What One Patch of an MpsC-Domain Protein Asks of a Binder

A single glutamate stands out on this target: a negative charge on a helix, with methionine and tyrosine close by. Any binder covering the patch has to satisfy that charge and also bury the greasy surface around it. The target is the MpsC domain-containing protein of a Na+-translocating, membrane potential-generating system from Carnobacterium.

Target sequence: MNEERETAQKILQELVGYFLENGCEETQMNLTVNGEGIWLELEGLVPRKPGNLENLKTLLEVKRQPEMDDYYEHLMGMHREQEDYSLVGMLVDSAEITCQEGLLNIRIYRENLY

The starting binder is a small helical protein that lays two helices on the site.

Starting design: DEELEEELEASQKVVKNTTKIYSDILAIFKELDGELYKRFKPIFDKNLEKLIEQENEAAKKVEEAQ

Modelled complex:
């Protein structure tokens, strides 16, 4: 359970960074972490559709390999001055990203596998 | 167009950063277990190819706007 809480924090940190880097001044979040998994939703207005939104979708749609979680979790944040969304995508089971009329929304789900 | 050039720069940073991360991961896998390296290299190469295509599309938009 503590490892899943730490993973949720790392994922949240990266995704909040994405909102902030794209000019979001107020972000709403819902985070649920329990024995079944992690659900994270972030939403906020951005002045423009992020120029790397398609890149982010590609990185977050990478198929998770749960046996590799430990390696990826240890790598998160090592070079954090640059956003590193490829590691986030390797740790989540699904992601949905929309940006309509400047309202950026990112939804993440990670299953807790025993 | 300044907006298009900013989009290209953002895409270029993603490609650069992802390339380095994939390289660091693959180096670790190669030292730990050659089967991990063999398994993930084609996956990482395919994902990086997609990112490069997106970068190329952004660069084309800048060129067409000039």
């Amino acid at each position: 359970m503590n490892e899943e809480r730490e993973t949720a924090q790392k994922i949240l940190q990266e995704l909040v960074g994405y909102f902030l880097e794209n000019g979001c001044e107020e972000t709403q979040m819902n985070l649920t972490v329990n024995g079944e998994g992690i659900w994270l939703e972030l939403e906020g207005l951005v002045p423009r559709k992020p120029g790397n939104l398609e890149n982010l979708k590609t990185l977050l749609e990478v198929k998770r390999q749960p046996e590799m979680d430990d390696y990826y979790e240890h790598l998160m944040g090592m070079h954090r001055e640059q956003e590193d969304y490829s590691l986030v995508g390797m740790l989540v089971d699904s992601a949905e990203i929309t940006c309509q009329e400047g309202l950026l929304n990112i939804r993440i789900y990670r299953e807790n596998l025993y | 167009d300044e907006e298009l050039e900013e989009e290209l720069e953002a895409s270029q940073k993603v490609v650069k950063n992802t390339t380095k991360i994939y390289s660091d991961i693959l180096a670790i896998f190669k030292e730990l277990d050659g089967e991990l390296y063999k398994r993930f290299k084609p996956i990482f190469d395919k994902n990086l190819e997609k990112l490069i295509e997106q970068e190329n599309e952004a660069a084309k938009k800048v060129e067409e706007a000039q």

The glutamate is target Glu67, and the starting binder meets it with a salt bridge from Arg39 on helix 2. Nearby, binder Phe29 and Phe40 cover target Met68, while binder Ser11 on helix 1 hydrogen-bonds to target Asn55. All the structures here, and every verdict on binding, come from computation; nothing was measured at the bench. Each trial alters the best design so far.

Trial 1. How would you characterise the impact of I28V and R39M, made together, on the bound state?

Result: It is predicted to be destabilised, plainly so, and the starting design stays the best. Ile28, on helix 1, only grazes target Leu75, while Arg39 holds the salt bridge to target Glu67. With both substitutions, the model no longer places the binder reliably. Methionine has no charge to offer Glu67, which may be part of the reason, but the trial cannot separate the two changes.

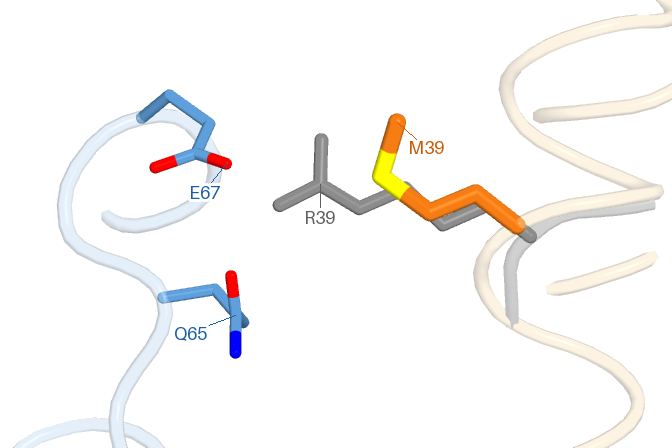
Close-up of R39M near target Gln65 and Glu67, with the old side chain in gray, the new one in orange and the target's residues in blue. Here and below, any dashes link polar atoms that lie close in one sampled model; the text counts only contacts that most of the models share.

Trial 2. Do A10Y and F40W together leave the binder binding the target better or worse than the best design so far?

Result: Worse, by prediction, so the starting design is kept. Ala10 sits on helix 1 against target Asn52, and Phe40 on helix 2 covers target Gln65 and Met68. The altered pair yields no dependable placement on the target. Both new side chains are larger than the old ones, so crowding is a plausible cause, though neither can be singled out.

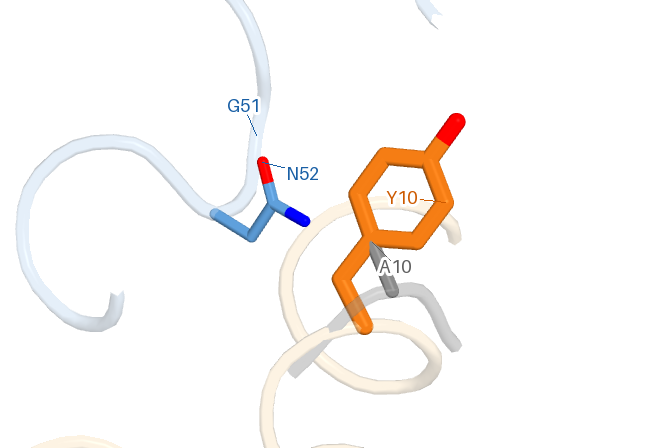
Close-up of A10Y near target Gly51 and Asn52.

Trial 3. Is complex formation with the target favoured or disfavoured by I21T?

Result: Favoured, and by a large margin in the prediction; I21T is carried forward. Ile21, on helix 1, rests against target Leu87. Thr21 instead touches target Asp84 and hydrogen-bonds to it. Nearby, binder Tyr22 now reaches target Ser86, Ile25 reaches Leu87 and Ile28 reaches Met78. A likely reason is that threonine's hydroxyl suits an acidic neighbour in a way isoleucine cannot.

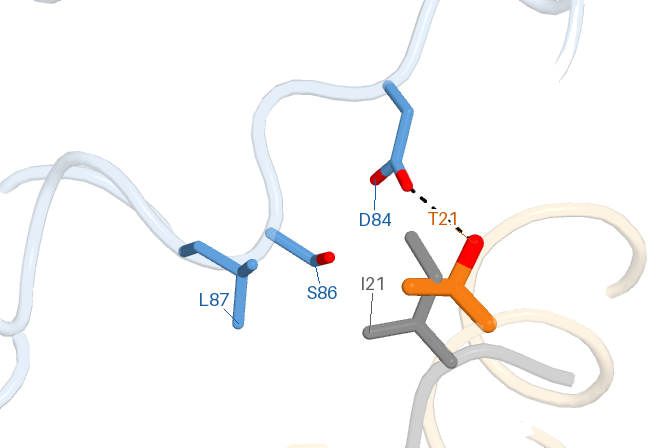
Close-up of I21T near target Asp84, Ser86 and Leu87.

Trial 4. How would you characterise the impact of Y22F and F40Y, made together, on the bound state?

Result: The model has it strongly destabilised, and the best design so far is unchanged. Phe22 keeps the contact that Tyr22 had with target Ser86. Tyr40 keeps target Gln65 but loses Glu67 and Met68, and binder Phe29 loses Leu75. The added hydroxyl may sit poorly beside greasy Met68, though the pair was tested only as a pair.

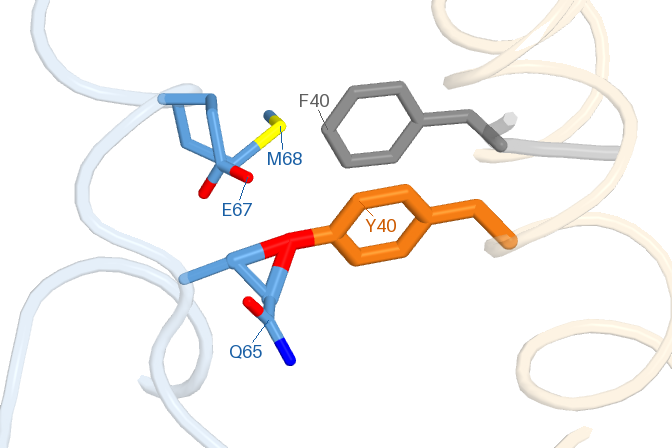
Close-up of F40Y near target Gln65, Glu67 and Met68.

Trial 5. Does R39K leave the binder binding the target better or worse than the best design so far?

Result: Neither; predicted binding is about equal, and Arg39 stays in the best design. Arg39 has a salt bridge to target Glu67 and a hydrogen bond to target Gln65. Lys39 keeps the salt bridge and gives up the hydrogen bond, while binder Lys20 and Asp24 pick up contact with target His79. The retained positive charge probably accounts for the near tie.

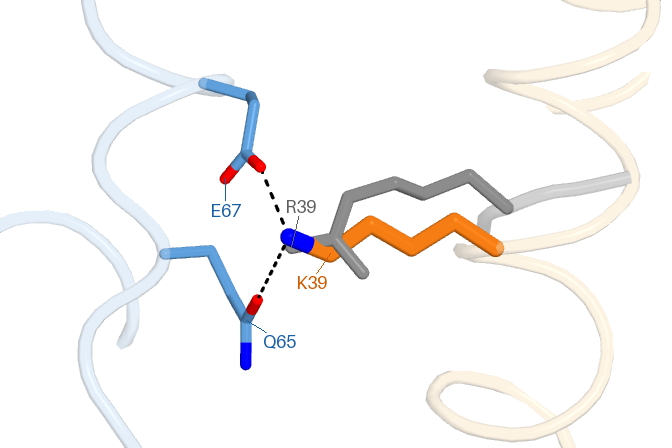
Close-up of R39K near target Gln65 and Glu67.

Trial 6. Is complex formation with the target favoured or disfavoured by T21Y together with F29L?

Result: Strongly disfavoured, according to the prediction, so neither substitution is kept. Tyr21 touches target His79, Asp84, Ser86 and Leu87 and hydrogen-bonds to the backbone of Leu75, but the direct hydrogen bond from Thr21 to Asp84 is gone. Leu29 swaps Phe29's contacts with target Tyr71 and Leu75 for one with Met68. Losing an aromatic ring at 29 may hurt, but the pair leaves that open.

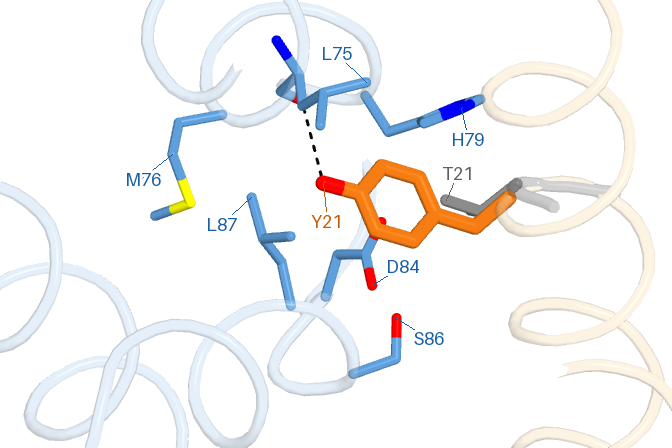
Close-up of T21Y near target Leu75, Met76, His79, Asp84, Ser86 and Leu87.

Trial 7. How would you characterise the impact of K20M and T21N, made together, on the bound state?

Result: Much destabilised, in the model's estimate; the best design so far stands. Lys20 lies at the rim, just reaching target Gln82, while Thr21 hydrogen-bonds to target Asp84. After the change the binder has no trustworthy position on the target. Asparagine is polar too, so polarity alone does not explain the result, and the contacts offer no clear cause.

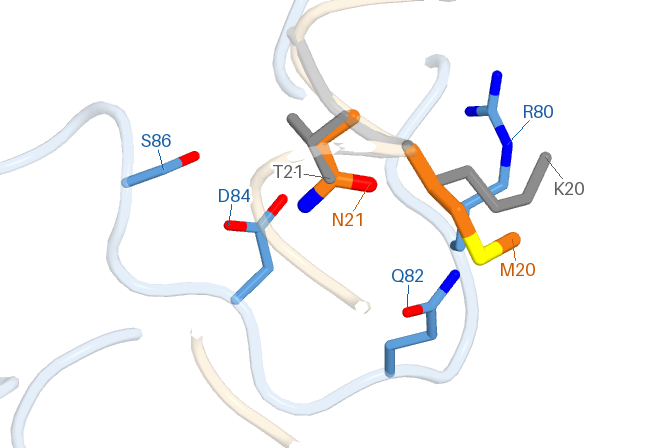
Close-up of T21N and K20M, laid onto the earlier design's pose, near target Arg80, Gln82, Asp84 and Ser86.

Trial 8. Does I43L leave the binder binding the target better or worse than the best design so far?

Result: Far worse, by prediction, and Ile43 remains. This helix 2 residue only skims target Gln65 and Met90, yet with leucine there the predicted complex loses its reliable arrangement. Leucine is as greasy as isoleucine and differs only in how it branches. Such light contacts do not explain so large a drop.

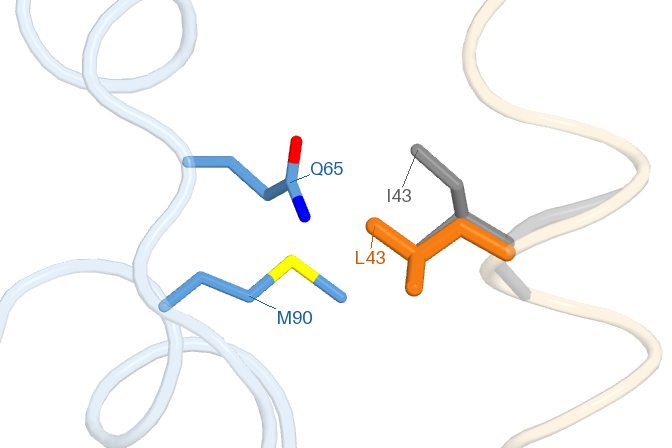
Close-up of I43L, laid onto the earlier design's pose, near target Gln65 and Met90.

Trial 9. Is complex formation with the target favoured or disfavoured by D24Y together with L36Q?

Result: Disfavoured, the prediction says, and the best design so far is retained. Tyr24 gains plenty: contact with target Leu75, His79, Asp84 and Leu87, plus a hydrogen bond to Asp84. Gln36, however, only brushes target Tyr71, where Leu36 sat firmly. The whole binder shifts, and Ser11 loses its hydrogen bond to target Asn55. The new contacts may cost more than they return, but the two changes cannot be untangled.

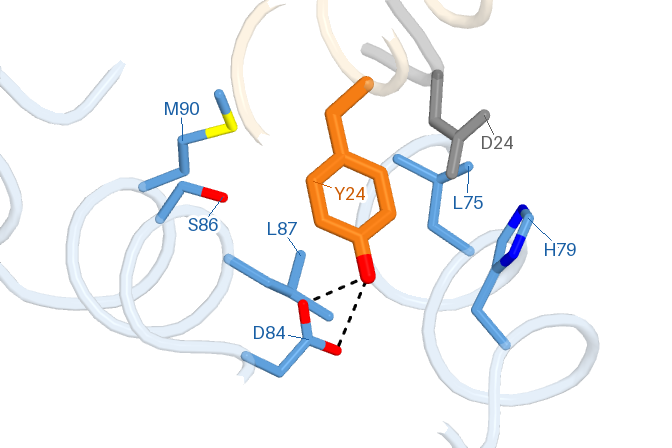
Close-up of D24Y, with the old binder laid onto the new pose, near target Leu75, His79, Asp84, Ser86, Leu87 and Met90.

Trial 10. How would you characterise the impact of I25Q and F29N, made together, on the bound state?

Result: Heavily destabilised, as modelled, so both original residues stay. Ile25 lies on target Leu75 and Leu87, and Phe29 on Tyr71 and Leu75. Replacing both leaves no convincing complex. Polar amides are a poor match for this greasy surface, which likely explains the loss, though the shares of the two are unknown.

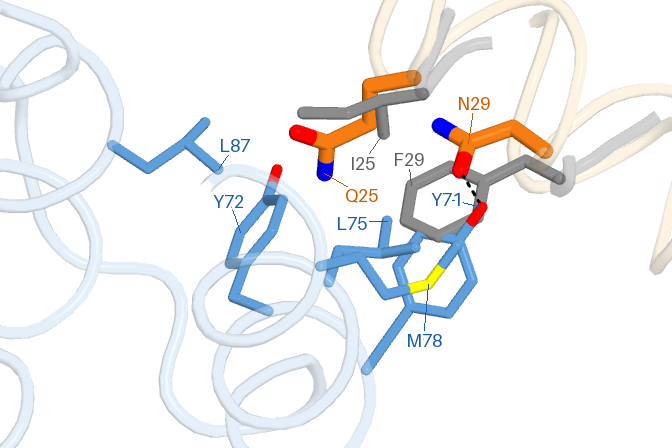
Close-up of I25Q and F29N near target Tyr71, Tyr72, Leu75, Met78 and Leu87.

Trial 11. Do E6A and I25R together leave the binder binding the target better or worse than the best design so far?

Result: Far worse in the prediction, and nothing is carried forward. Glu6, near the start of helix 1, forms a salt bridge with target Arg48; Ala6 cannot. Arg25 puts a charge where Ile25 met target Leu75 and Leu87. The model finds no settled binding arrangement. Either change could plausibly contribute.

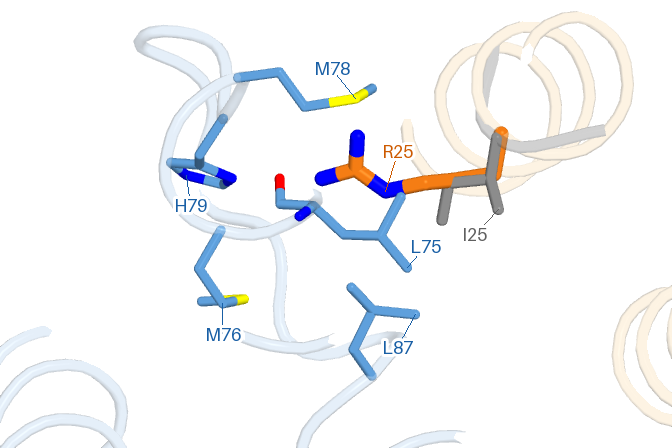
Close-up of I25R, laid onto the earlier design's pose, near target Leu75, Met76, Met78, His79 and Leu87.

Trial 12. Is complex formation with the target favoured or disfavoured by I43N?

Result: Disfavoured, by prediction, and Ile43 stays again. Asn43 has no lasting contact with the target, losing the slight touch on Gln65 and Met90. On helix 1, Tyr22 loses target Ser86, Ile25 loses Leu87 and Ile28 loses Met78, while Glu7 gains Gly51 and Val14 gains Asn52. A polar side chain probably suits the spot beside Met90 less well.

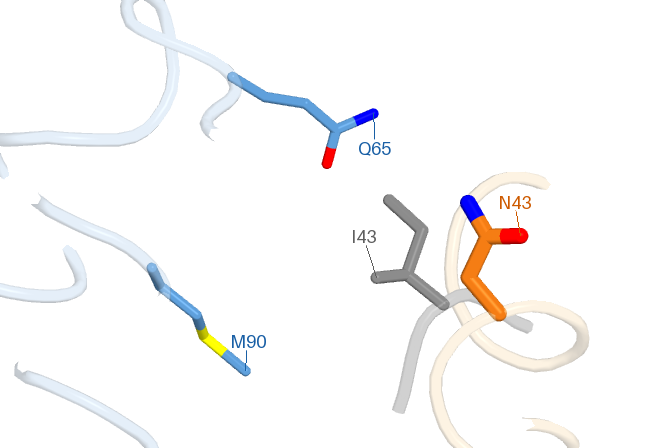
Close-up of I43N near target Gln65 and Met90.

Trial 13. How would you characterise the impact of I28F and R39K, made together, on the bound state?

Result: It is predicted to be stabilised, and both substitutions join the best design so far. Phe28 trades Ile28's contact with target Met78 for His74 and Leu75. Lys39 keeps its salt bridge to target Glu67, and binder Thr21 and Asp24 now touch His79. Since R39K alone came out about even in trial 5, the gain probably owes most to phenylalanine's larger, aromatic surface.

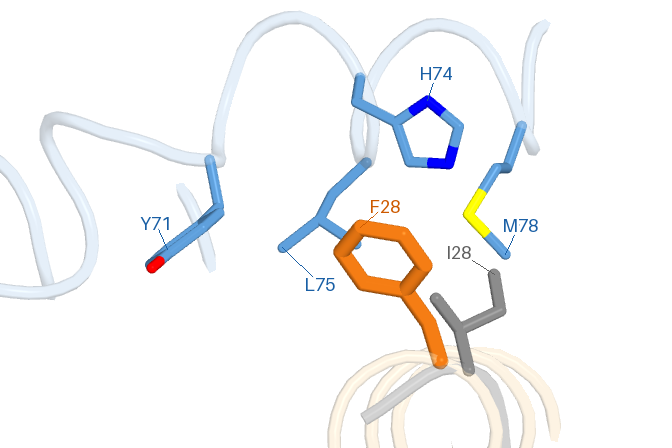
Close-up of I28F near target Tyr71, His74, Leu75 and Met78.

Trial 14. Does I25A leave the binder binding the target better or worse than the best design so far?

Result: Better, the model predicts, and Ala25 is carried forward. It keeps contact with target Leu75 but gives up Leu87, which Thr21 now touches. Binder Thr18 also reaches target Ser86, and Lys20 reaches His79. The smaller side chain may let helix 1 sit closer while staying nonpolar.

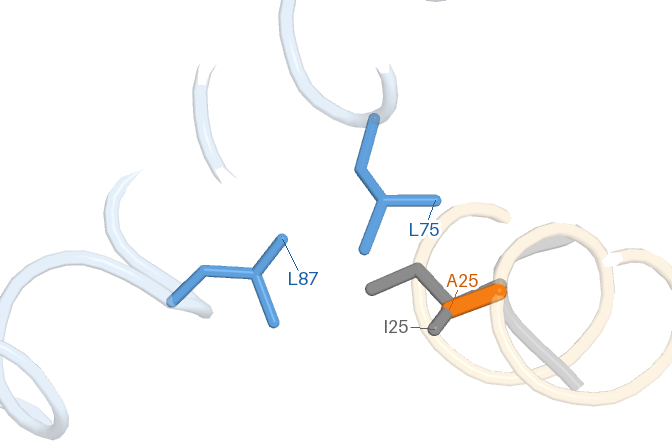
Close-up of I25A near target Leu75 and Leu87.

Trial 15. Is complex formation with the target favoured or disfavoured by S11N together with N47T?

Result: Favoured, in the prediction, and both are kept. Asn11 retains the hydrogen bond to target Asn55 and adds one to the backbone of Gly51. On helix 2, Thr47 rests on target Val62, which Asn47 only grazed. One contact is lost, a salt bridge from binder Lys13 to target Glu83. Asparagine's longer polar side chain may help at 11, but the credit cannot be divided.

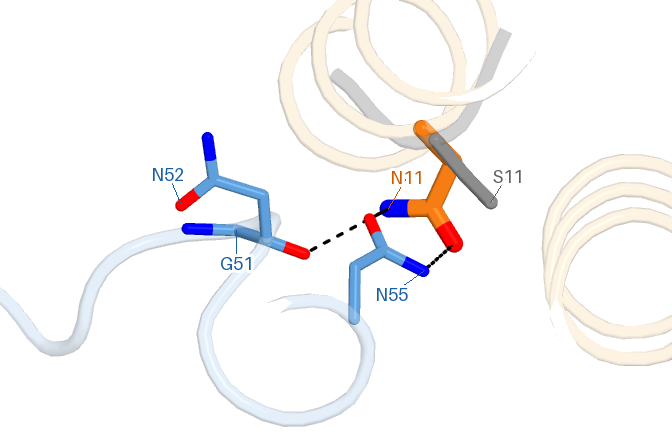
Close-up of S11N near target Gly51, Asn52 and Asn55.

Trial 16. How would you characterise the impact of F28Y and L51M, made together, on the bound state?

Result: Strongly destabilised, by prediction, so neither is kept. Tyr28 touches the same target residues as Phe28 (Tyr71, His74 and Leu75), and Met51 the same as Leu51 (Asn55, Thr58 and Leu59). The contacts therefore do not explain the drop.

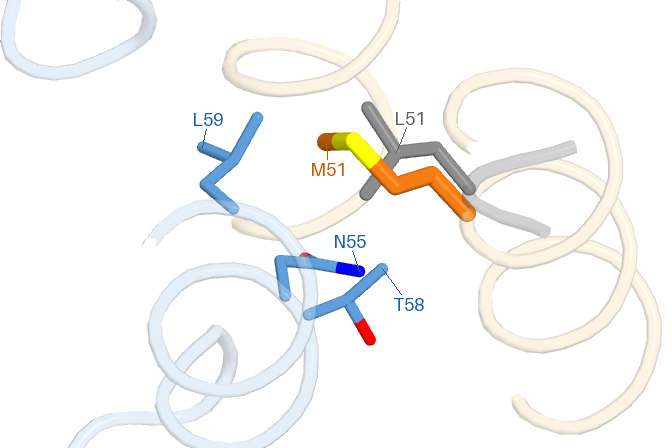
Close-up of L51M near target Asn55, Thr58 and Leu59.

The best design overall is the one from trial 15, predicted to bind far better than the start. It carries S11N, I21T, I25A, I28F, R39K and N47T.

Final design: DEELEEELEANQKVVKNTTKTYSDALAFFKELDGELYKKFKPIFDKTLEKLIEQENEAAKKVEEAQ

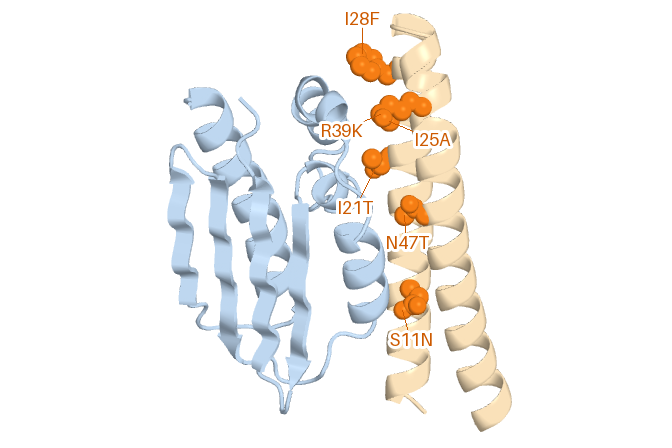
The whole final complex, with the target in pale blue, the binder in pale orange and the side chains that differ from the start as orange spheres.

What does this target want from a binder? The predictions favor a positive charge at binder 39 to pair with target Glu67; arginine and lysine come out nearly equal, while methionine appears only in a losing pair. At 21 they favor threonine, which hydrogen-bonds to target Asp84; isoleucine does worse, and tyrosine and asparagine fail in pairs. Position 11 seems to suit a polar side chain that can reach Asn55 and Gly51.

Along the middle of helix 1, the surface around target Tyr71 and Leu75 favors nonpolar side chains: small alanine at 25, and phenylalanine at 28 and 29. Glutamine or arginine at 25 is best avoided, as is asparagine at 29, though each was tested alongside another change. On helix 2, phenylalanine at 40 looks worth keeping, with the same caution, and isoleucine at 43 outdoes both leucine and asparagine when changed alone. More contacts do not guarantee a better prediction: tyrosine at 21 or 24 gains several, yet both pairs lose.